Researcher: The target is a response regulator from Phenylobacterium sp.: MPASATPSSAAPAPASPTVVLVDDDVALLQALRFALEIDGFRVVTCETGEQLVEIPLPAEACLVIDFRLSGLDGLAALDDLRRRGVTLPAILITSYASPALHARARCAQAVVLEKPLLGDVLTTCIREVLAPG

The starting design is a 79-residue minibinder: SRKERSKERLDRLSSSELFAILELVRRFQAIRRGERRFSEARIKKIRDRAREILDPEEFREMIDTLSEGDLERYARRIF

The predicted pose of the binder on its target:
Amino acid sequence: MPASATPSSAAPAPASPTVVLVDDDVALLQALRFALEIDGFRVVTCETGEQLVEIPLPAEACLVIDFRLSGLDGLAALDDLRRRGVTLPAILITSYASPALHARARCAQAVVLEKPLLGDVLTTCIREVLAPG
Amino acid sequence: SRKERSKERLDRLSSSELFAILELVRRFQAIRRGERRFSEARIKKIRDRAREILDPEEFREMIDTLSEGDLERYARRIF
């Protein structure tokens, strides 16, 4: 077996992984979109929870949702998607994660990340939830 | 000092501008350390985005002088 000792990691090059990013702070949304695009992600953005539940979602993507949105909050939006059968992996971003929030997030099958998003924490989490298995 | 000038400039950025610049500086520092490779097109996109916020010399100075600790410290101010 060529024990994959070859330094060339020309492993399968799937289409760019997609992130659906939801945040009502439009300037921050666009800054994060840019950073993710530089890292090789295709990014779809929503400014509201209502937009998230209304758009056609990619078949494969990671949802990255700010909890505190005007109108429908991020977990309420995610709950709606789950009721409709959406199984995309989801990351909930919040400034404060109480035990009640953790319980809600667990029920909605979302990973919780607390702000501030230091270093590569977000992109590492995105790649982890998108990994096969 | 050059680092203090960079910190003073960061203090004048909005939260979204600060976030954007910190992310761009981190990526250039990673490129310089050989930890990341970006195409010329991506490097140009980073520079163009940074130029919307900072003079190129300011951006270069931040890349040259800010430590990971500095970047983390400023990131905490956003939140």

Where do they meet?

Modeller: Binder helices 2 and 3 lie against a largely nonpolar target helix carrying Leu28, Ala31, Leu32, Phe34, Ala35 and Ile38. The binder also reaches the target loop from Lys115 to Asp120, and its arginines pair with target Asp39 and Asp120. All structures and binding outcomes here are predicted, not measured.

Researcher: Does changing binder glutamate 23 to asparagine and arginine 42 to tryptophan improve binding?

Modeller: No, it is predicted to bind worse. In helix 2, the shorter Asn23 almost loses target Ala35. In helix 3, Trp42 covers target Phe34, Glu37 and Ile38 but gives up arginine's hydrogen bond to the Ile38 backbone. Either loss could matter.

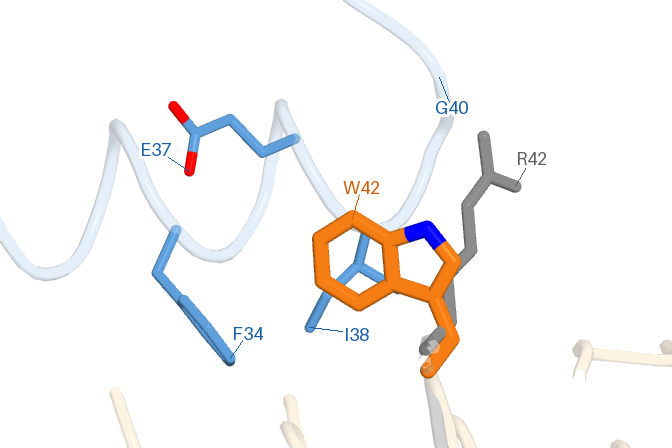
Arginine 42 to tryptophan, with the old side chain gray, the new one orange, and target Phe34, Glu37 and Ile38 blue. These views use one predicted model apiece and draw its polar contacts as dashes; the text goes by what most predictions agree on, which may be fewer bonds.

Researcher: Should phenylalanine 19 to isoleucine with glutamate 23 to phenylalanine keep, gain or lose binding?

Modeller: It is expected to lose binding. Ile19, in helix 2, keeps target Leu28 and Ala31 but no longer reaches Leu32. Phe23 spreads from target Ala35 onto Ala31, Leu32 and Leu118, and the binder shifts position. The added contacts apparently do not compensate.

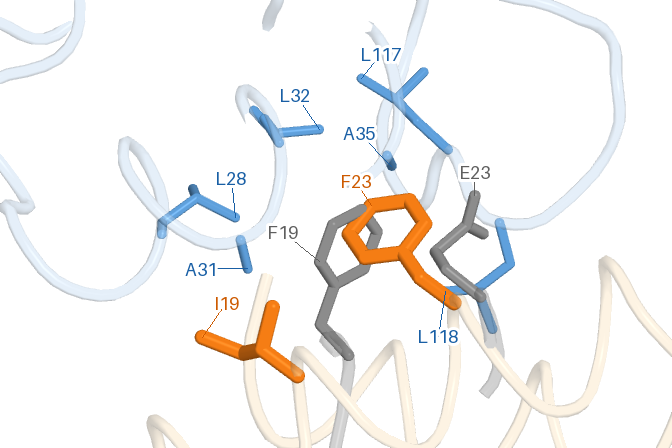
Phenylalanine 19 to isoleucine and glutamate 23 to phenylalanine, beside target Leu28, Leu32 and Leu118.

Researcher: Characterise the outcome of glutamate 23 to glutamine with arginine 27 to lysine.

Modeller: Essentially unchanged predicted binding. Gln23 adds contact with target Leu118 and a hydrogen bond to the Leu117 backbone. Lys27, a helical turn along, keeps the salt bridge to target Asp39 but loses arginine's bond to the Ala35 backbone, so the effects may cancel.

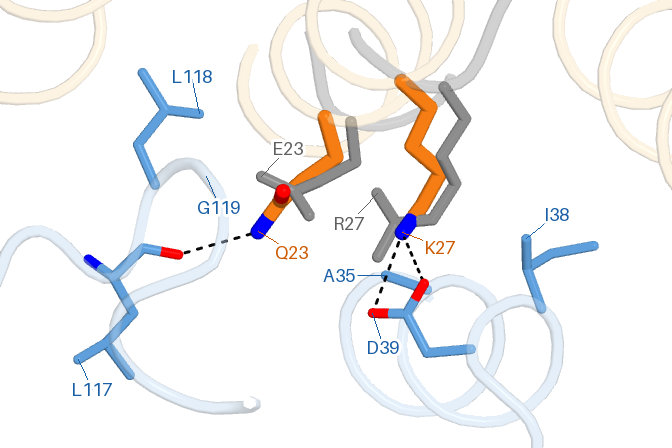
Glutamate 23 to glutamine and arginine 27 to lysine, near target Ala35, Asp39 and Leu117.

Researcher: Does lysine 45 to alanine with phenylalanine 79 to asparagine help?

Modeller: Yes, predicted binding goes up, and this becomes the parent sequence. Ala45 in helix 3 largely withdraws from target Ile38, while terminal Asn79 leaves target Pro116 and only grazes Lys115. Elsewhere, binder Ser16 gains target Leu28 and binder Arg42 settles against Ile38. Trimming the edges may let the binder seat better.

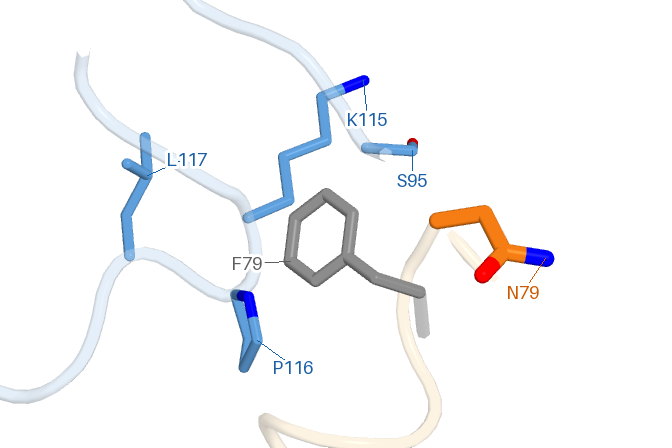
Phenylalanine 79 to asparagine, near target Ser95, Lys115 and Pro116.

Researcher: What is expected of arginine 26 to tryptophan with asparagine 79 to aspartate?

Modeller: A predicted gain in binding, and both are carried forward. In helix 2, Trp26 trades a salt bridge to target Asp120 and a backbone hydrogen bond for packing along Leu118, Gly119 and Asp120. A flat ring plausibly suits the exposed backbone at a glycine. Asp79 remains peripheral, though its charge may complement target Lys115.

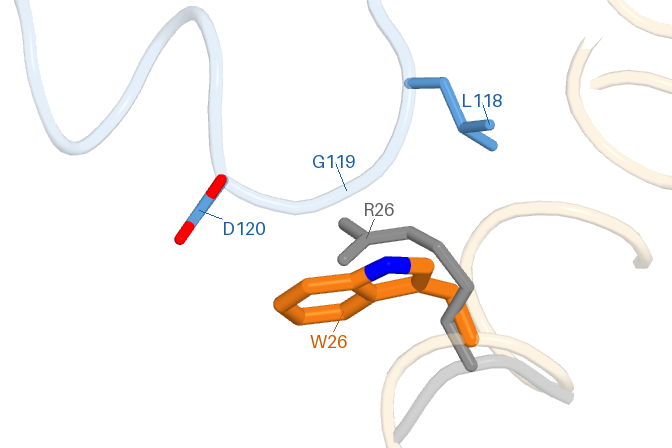
Arginine 26 to tryptophan, beside target Leu118, Gly119 and Asp120.

Researcher: Describe the result of glutamate 23 to tryptophan, tryptophan 26 to serine and arginine 49 to phenylalanine.

Modeller: Impaired binding, as modelled. Trp23 reaches target Leu32, Leu36 and Thr123 but drops glutamate's hydrogen bond to the Gly119 backbone. Ser26 retains little of the ring's loop contact, a plausible cost. Phe49, in helix 3, rests on target Phe34 as arginine does.

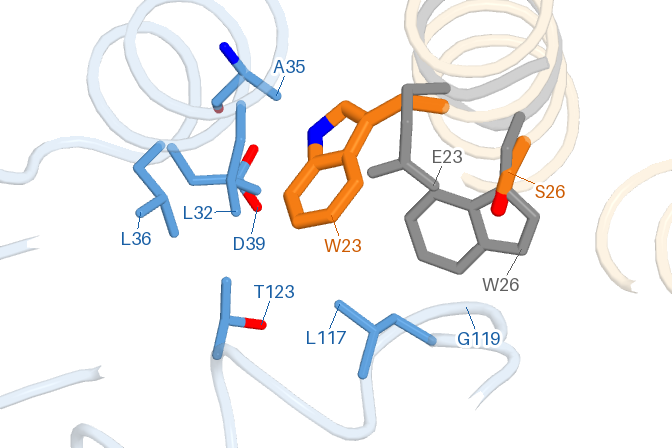
Glutamate 23 to tryptophan and tryptophan 26 to serine, near target Leu32, Ala35 and Gly119.

Researcher: Is binding better with arginine 42 to isoleucine and arginine 76 to lysine?

Modeller: No, it is predicted to be far worse. Ile42 still meets target Ile38, and Lys76 in helix 5 still meets target Pro116, so the contacts do not explain the drop.

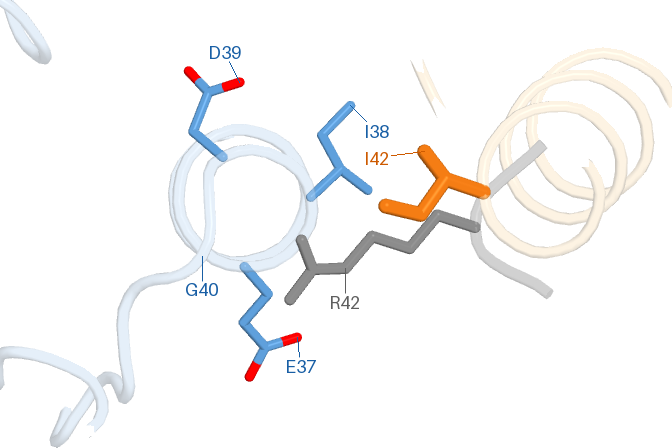
Arginine 42 to isoleucine, beside target Glu37, Ile38 and Asp39.

Researcher: Would glutamate 23 to leucine with alanine 45 to valine keep, gain or lose binding?

Modeller: It is expected to keep it. Leu23 exchanges the hydrogen bond to target Gly119 for nonpolar contact with Ala31 and Leu32, perhaps an even trade. Val45 reaches target Phe34. The parent sequence stays.

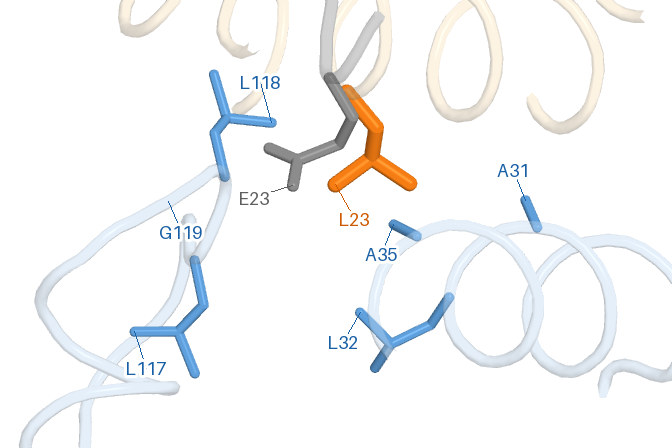
Glutamate 23 to leucine, among target Ala31, Leu32, Ala35 and Leu118.

Researcher: Characterise serine 16 to alanine, glutamate 23 to glutamine and arginine 36 to lysine together.

Modeller: Improved predicted binding, giving a new parent sequence. Ala16 in helix 2 touches target Leu28 as well as Ala27, a reasonable setting for a methyl group. Gln23 bonds to the target backbone at Leu117 instead of Gly119. Loop residue Lys36 switches its salt bridge from target Asp39 to Asp120, despite nearing the target's positive Arg127. No single change can take the credit.

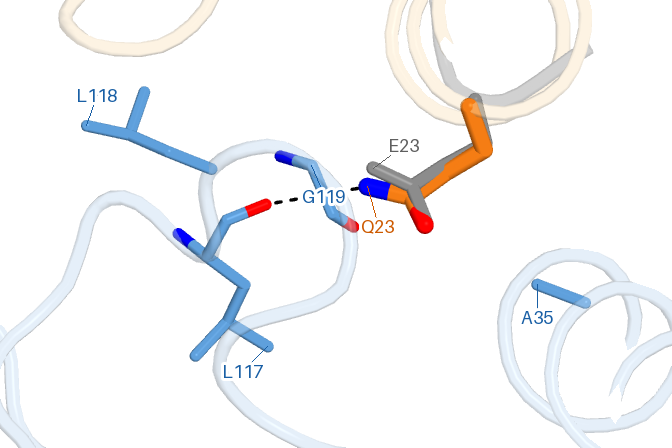
Glutamate 23 to glutamine, near target Ala35, Leu117 and Gly119.

Researcher: Does arginine 27 to methionine with arginine 49 to lysine strengthen binding?

Modeller: No, computed binding stays about the same. Met27 gives up the salt bridge to target Asp39 and lies against Ala35 and Ile38. Binder Lys36 picks up that bridge, possibly compensating, while Lys49 keeps target Phe34.

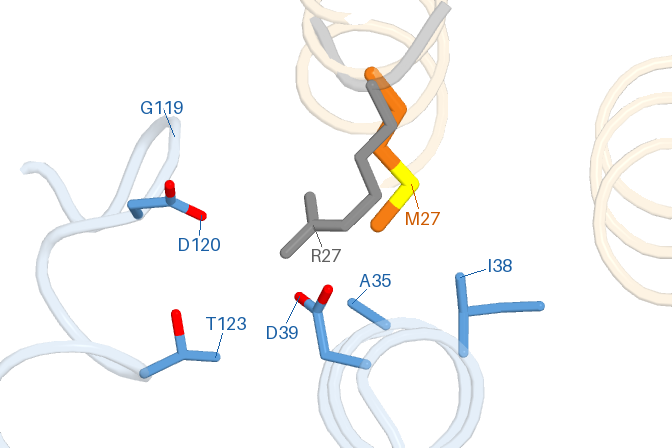
Arginine 27 to methionine, beside target Ala35, Ile38 and Asp39.

Researcher: What should happen with leucine 24 to methionine and alanine 75 to glutamine?

Modeller: Binding is expected to hold level. Met24 in helix 2 loses most of leucine's contact with target Phe34, while Gln75 in helix 5 extends from target Pro116 to Leu117 and Leu118. One may offset the other.

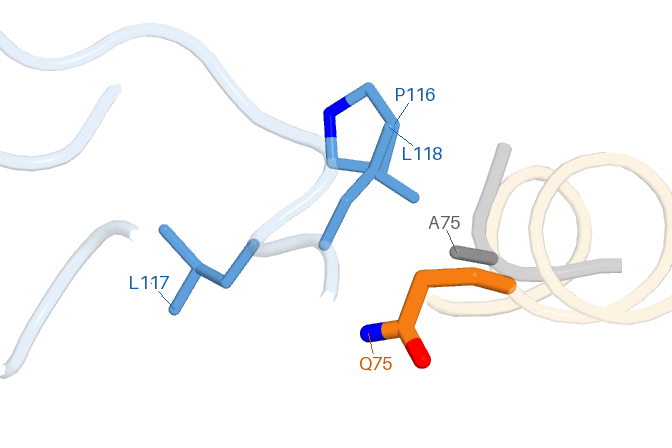
Alanine 75 to glutamine, alongside target Pro116, Leu117 and Leu118.

Researcher: Describe the outcome of isoleucine 46 to tyrosine with glutamate 72 to valine.

Modeller: Severely impaired binding is predicted. Tyr46 in helix 3 keeps target Ile38 and adds a hydrogen bond to Asp39, and Val72 in helix 5 keeps target Leu118. However, binder Gln23 and Leu24 come away from target Ala35 and Phe34, respectively. The larger ring may disturb the fit, though the lost charge at 72 could also matter.

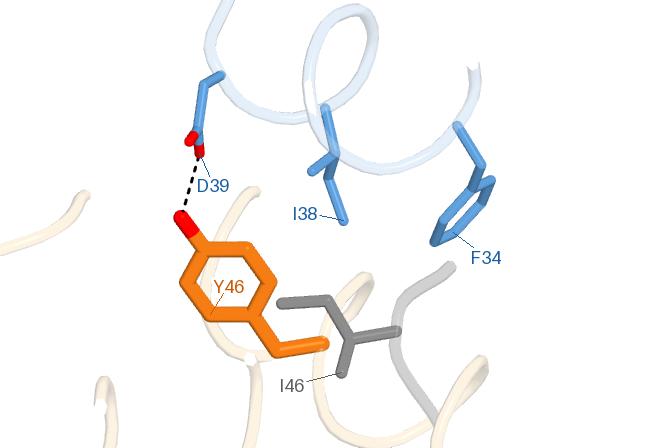
Isoleucine 46 to tyrosine, near target Phe34, Ile38 and Asp39.

Researcher: Do arginine 27 to methionine, arginine 49 to lysine and aspartate 79 to asparagine improve binding?

Modeller: No, predicted binding is about the same. Binder Lys36 again takes over target Asp39, and Asn79, like aspartate, only skims the target. The result matches the design with just the first two changes, suggesting that the charge at 79 matters little here.

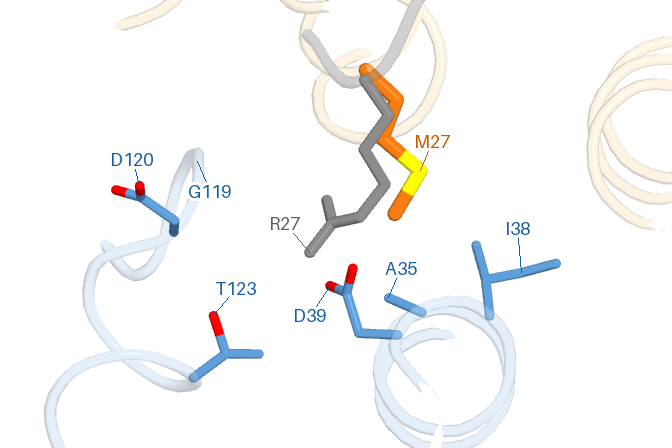
Arginine 27 to methionine, with target Ile38, Asp39 and Asp120.

Researcher: Should lysine 36 to arginine with arginine 37 to glutamate keep, gain or lose binding?

Modeller: It is predicted to keep it. Arg36 preserves the salt bridge to target Asp120, so either positive residue seems to serve. Its loop neighbour at 37 makes no lasting target contact in either form.

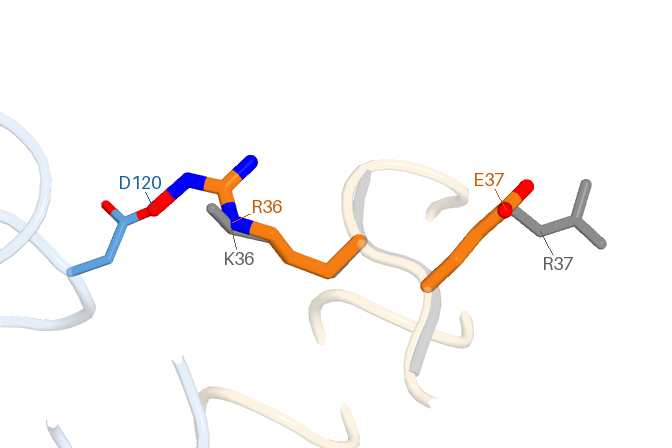
Lysine 36 to arginine and arginine 37 to glutamate, with target Asp120.

Researcher: Characterise phenylalanine 19 to valine with glutamate 72 to arginine.

Modeller: Impaired computed binding. Val19 still touches target Leu28, Ala31 and Leu32, and Arg72 still touches target Leu118, so the contacts offer no clear cause. Valine may fill the patch less fully, or the charge reversal may be costly.

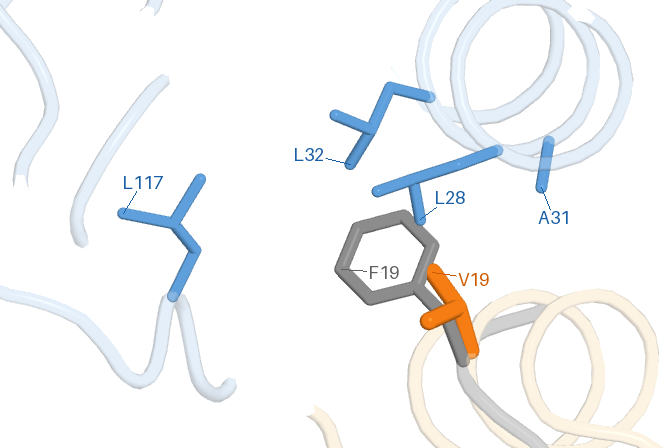
Phenylalanine 19 to valine, beside target Leu28, Ala31 and Leu32.

Researcher: Do lysine 7 to leucine, arginine 49 to lysine and leucine 54 to isoleucine help?

Modeller: No, modelled binding hardly moves. Binder positions 7, in helix 1, and 54, in a loop, stay off the interface. Lys49 maintains contact with target Phe34, presumably through its similarly long hydrocarbon stem.

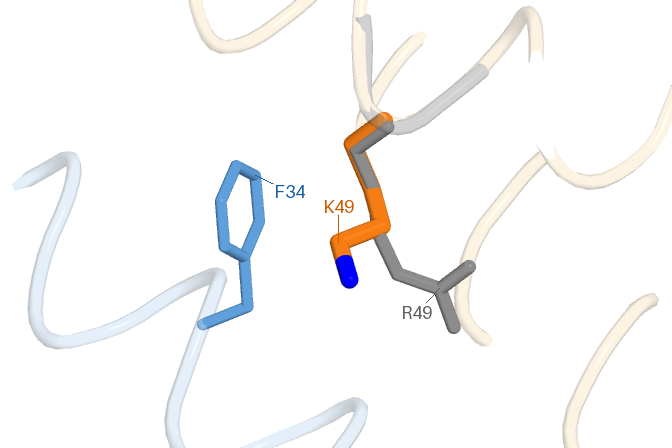
Arginine 49 to lysine, next to target Phe34.

Researcher: What is expected of phenylalanine 19 to tyrosine, glutamine 23 to histidine and glutamate 72 to aspartate?

Modeller: A large predicted loss. Tyr19 keeps the same contacts but brings a hydroxyl to a nonpolar patch. His23 touches target Leu118 while losing Ala35 and the Leu117 hydrogen bond, and the shorter Asp72 scarcely reaches Leu118. All three could contribute.

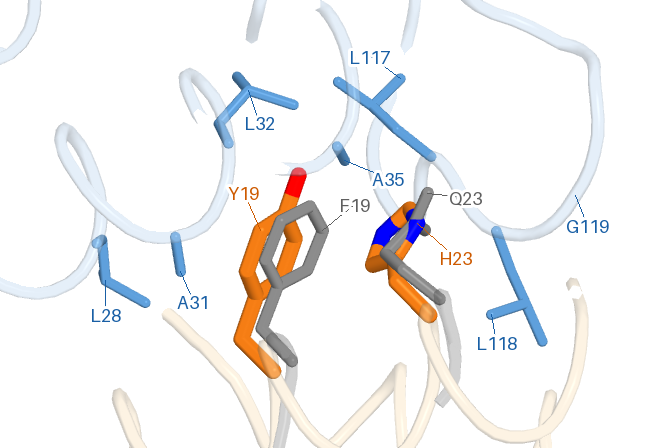
Phenylalanine 19 to tyrosine and glutamine 23 to histidine, near target Leu28, Leu32 and Leu118.

Researcher: Describe the result of glutamine 23 to arginine, arginine 27 to methionine and glutamate 72 to valine.

Modeller: Greatly impaired predicted binding, which the contacts leave unexplained. Arg23 retains glutamine's contacts and adds a bond to the target Gly119 backbone. Met27 cedes target Asp39 to binder Lys36, an exchange tolerated earlier. Val72 still meets target Leu118; it appears in two large losses, but never alone.

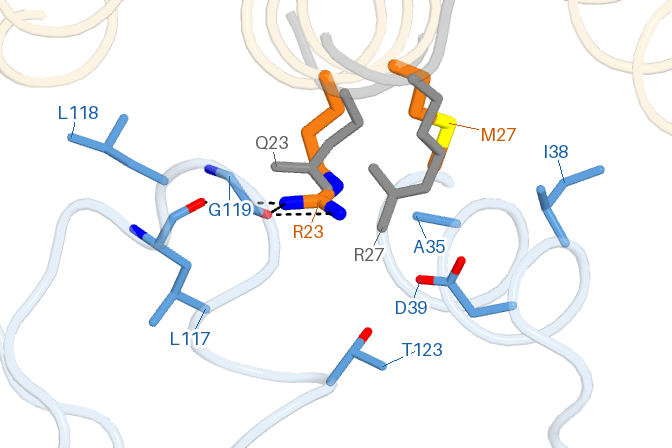
Glutamine 23 to arginine and arginine 27 to methionine, near target Asp39, Leu117 and Gly119.

Researcher: Is binding better with glutamine 23 to tyrosine, tryptophan 26 to tyrosine and aspartate 79 to leucine?

Modeller: No, it is predicted to be much worse. Tyr23 bonds to target Ala35 and Asp39 instead of Leu117, Tyr26 keeps target Gly119 but loses Asp120, and Leu79 stays peripheral. Binder Leu24 also leaves target Phe34, suggesting that helix 2 fits less well.

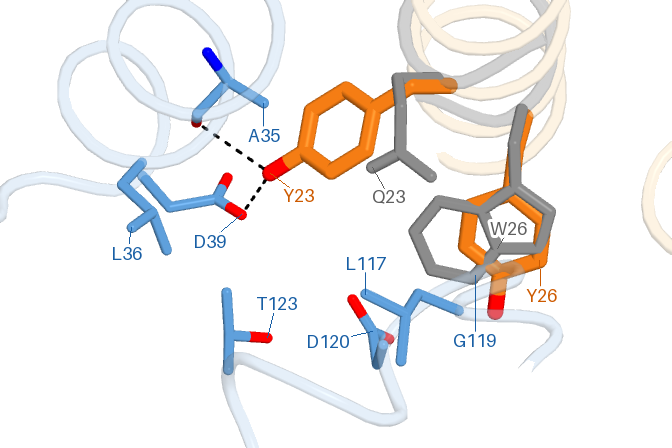
Glutamine 23 to tyrosine and tryptophan 26 to tyrosine, near target Ala35, Asp39 and Gly119.

Researcher: Which design is best overall?

Modeller: The parent sequence carrying Ala16, Gln23, Trp26, Lys36, Ala45 and Asp79, which has a confidently modelled interface and far better predicted binding than the start: SRKERSKERLDRLSSAELFAILQLVWRFQAIRRGEKRFSEARIKAIRDRAREILDPEEFREMIDTLSEGDLERYARRID

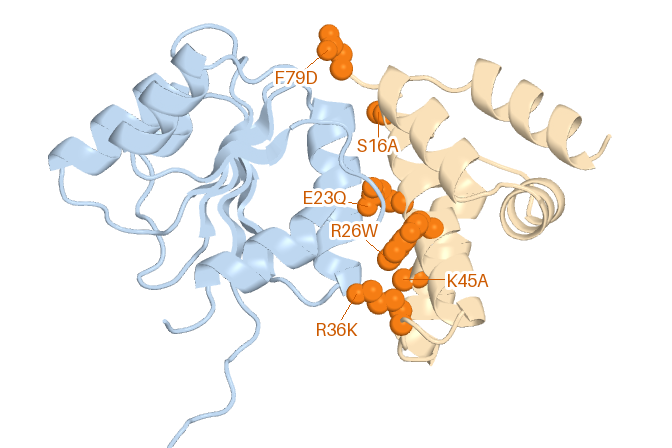
The final complex, with the target pale blue, the binder pale orange and side chains that differ from the start as orange spheres.

Researcher: What does this target want from a binder?

Modeller: The predictions favor nonpolar cover for its helix: binder Ala16 and Phe19 around target Leu28, binder Leu24 on target Phe34, and binder Phe38 and Ile46 on target Ile38, whose backbone bonds to binder Arg42. Along the target loop, they favor binder Gln23 bonding to the Leu117 backbone and binder Trp26 over Gly119. Positive side chains at binder 27 and 36 suit target Asp39 and Asp120, although methionine at 27 is tolerated when Lys36 covers both.

Because the changes come in groups, the cautions are inferences. The predictions argue against aromatic residues or arginine at binder 23, smaller residues at 26, tyrosine at 46, and replacing binder Phe19, Arg42 or Glu72. Extra contacts alone are a poor guide to better predicted binding.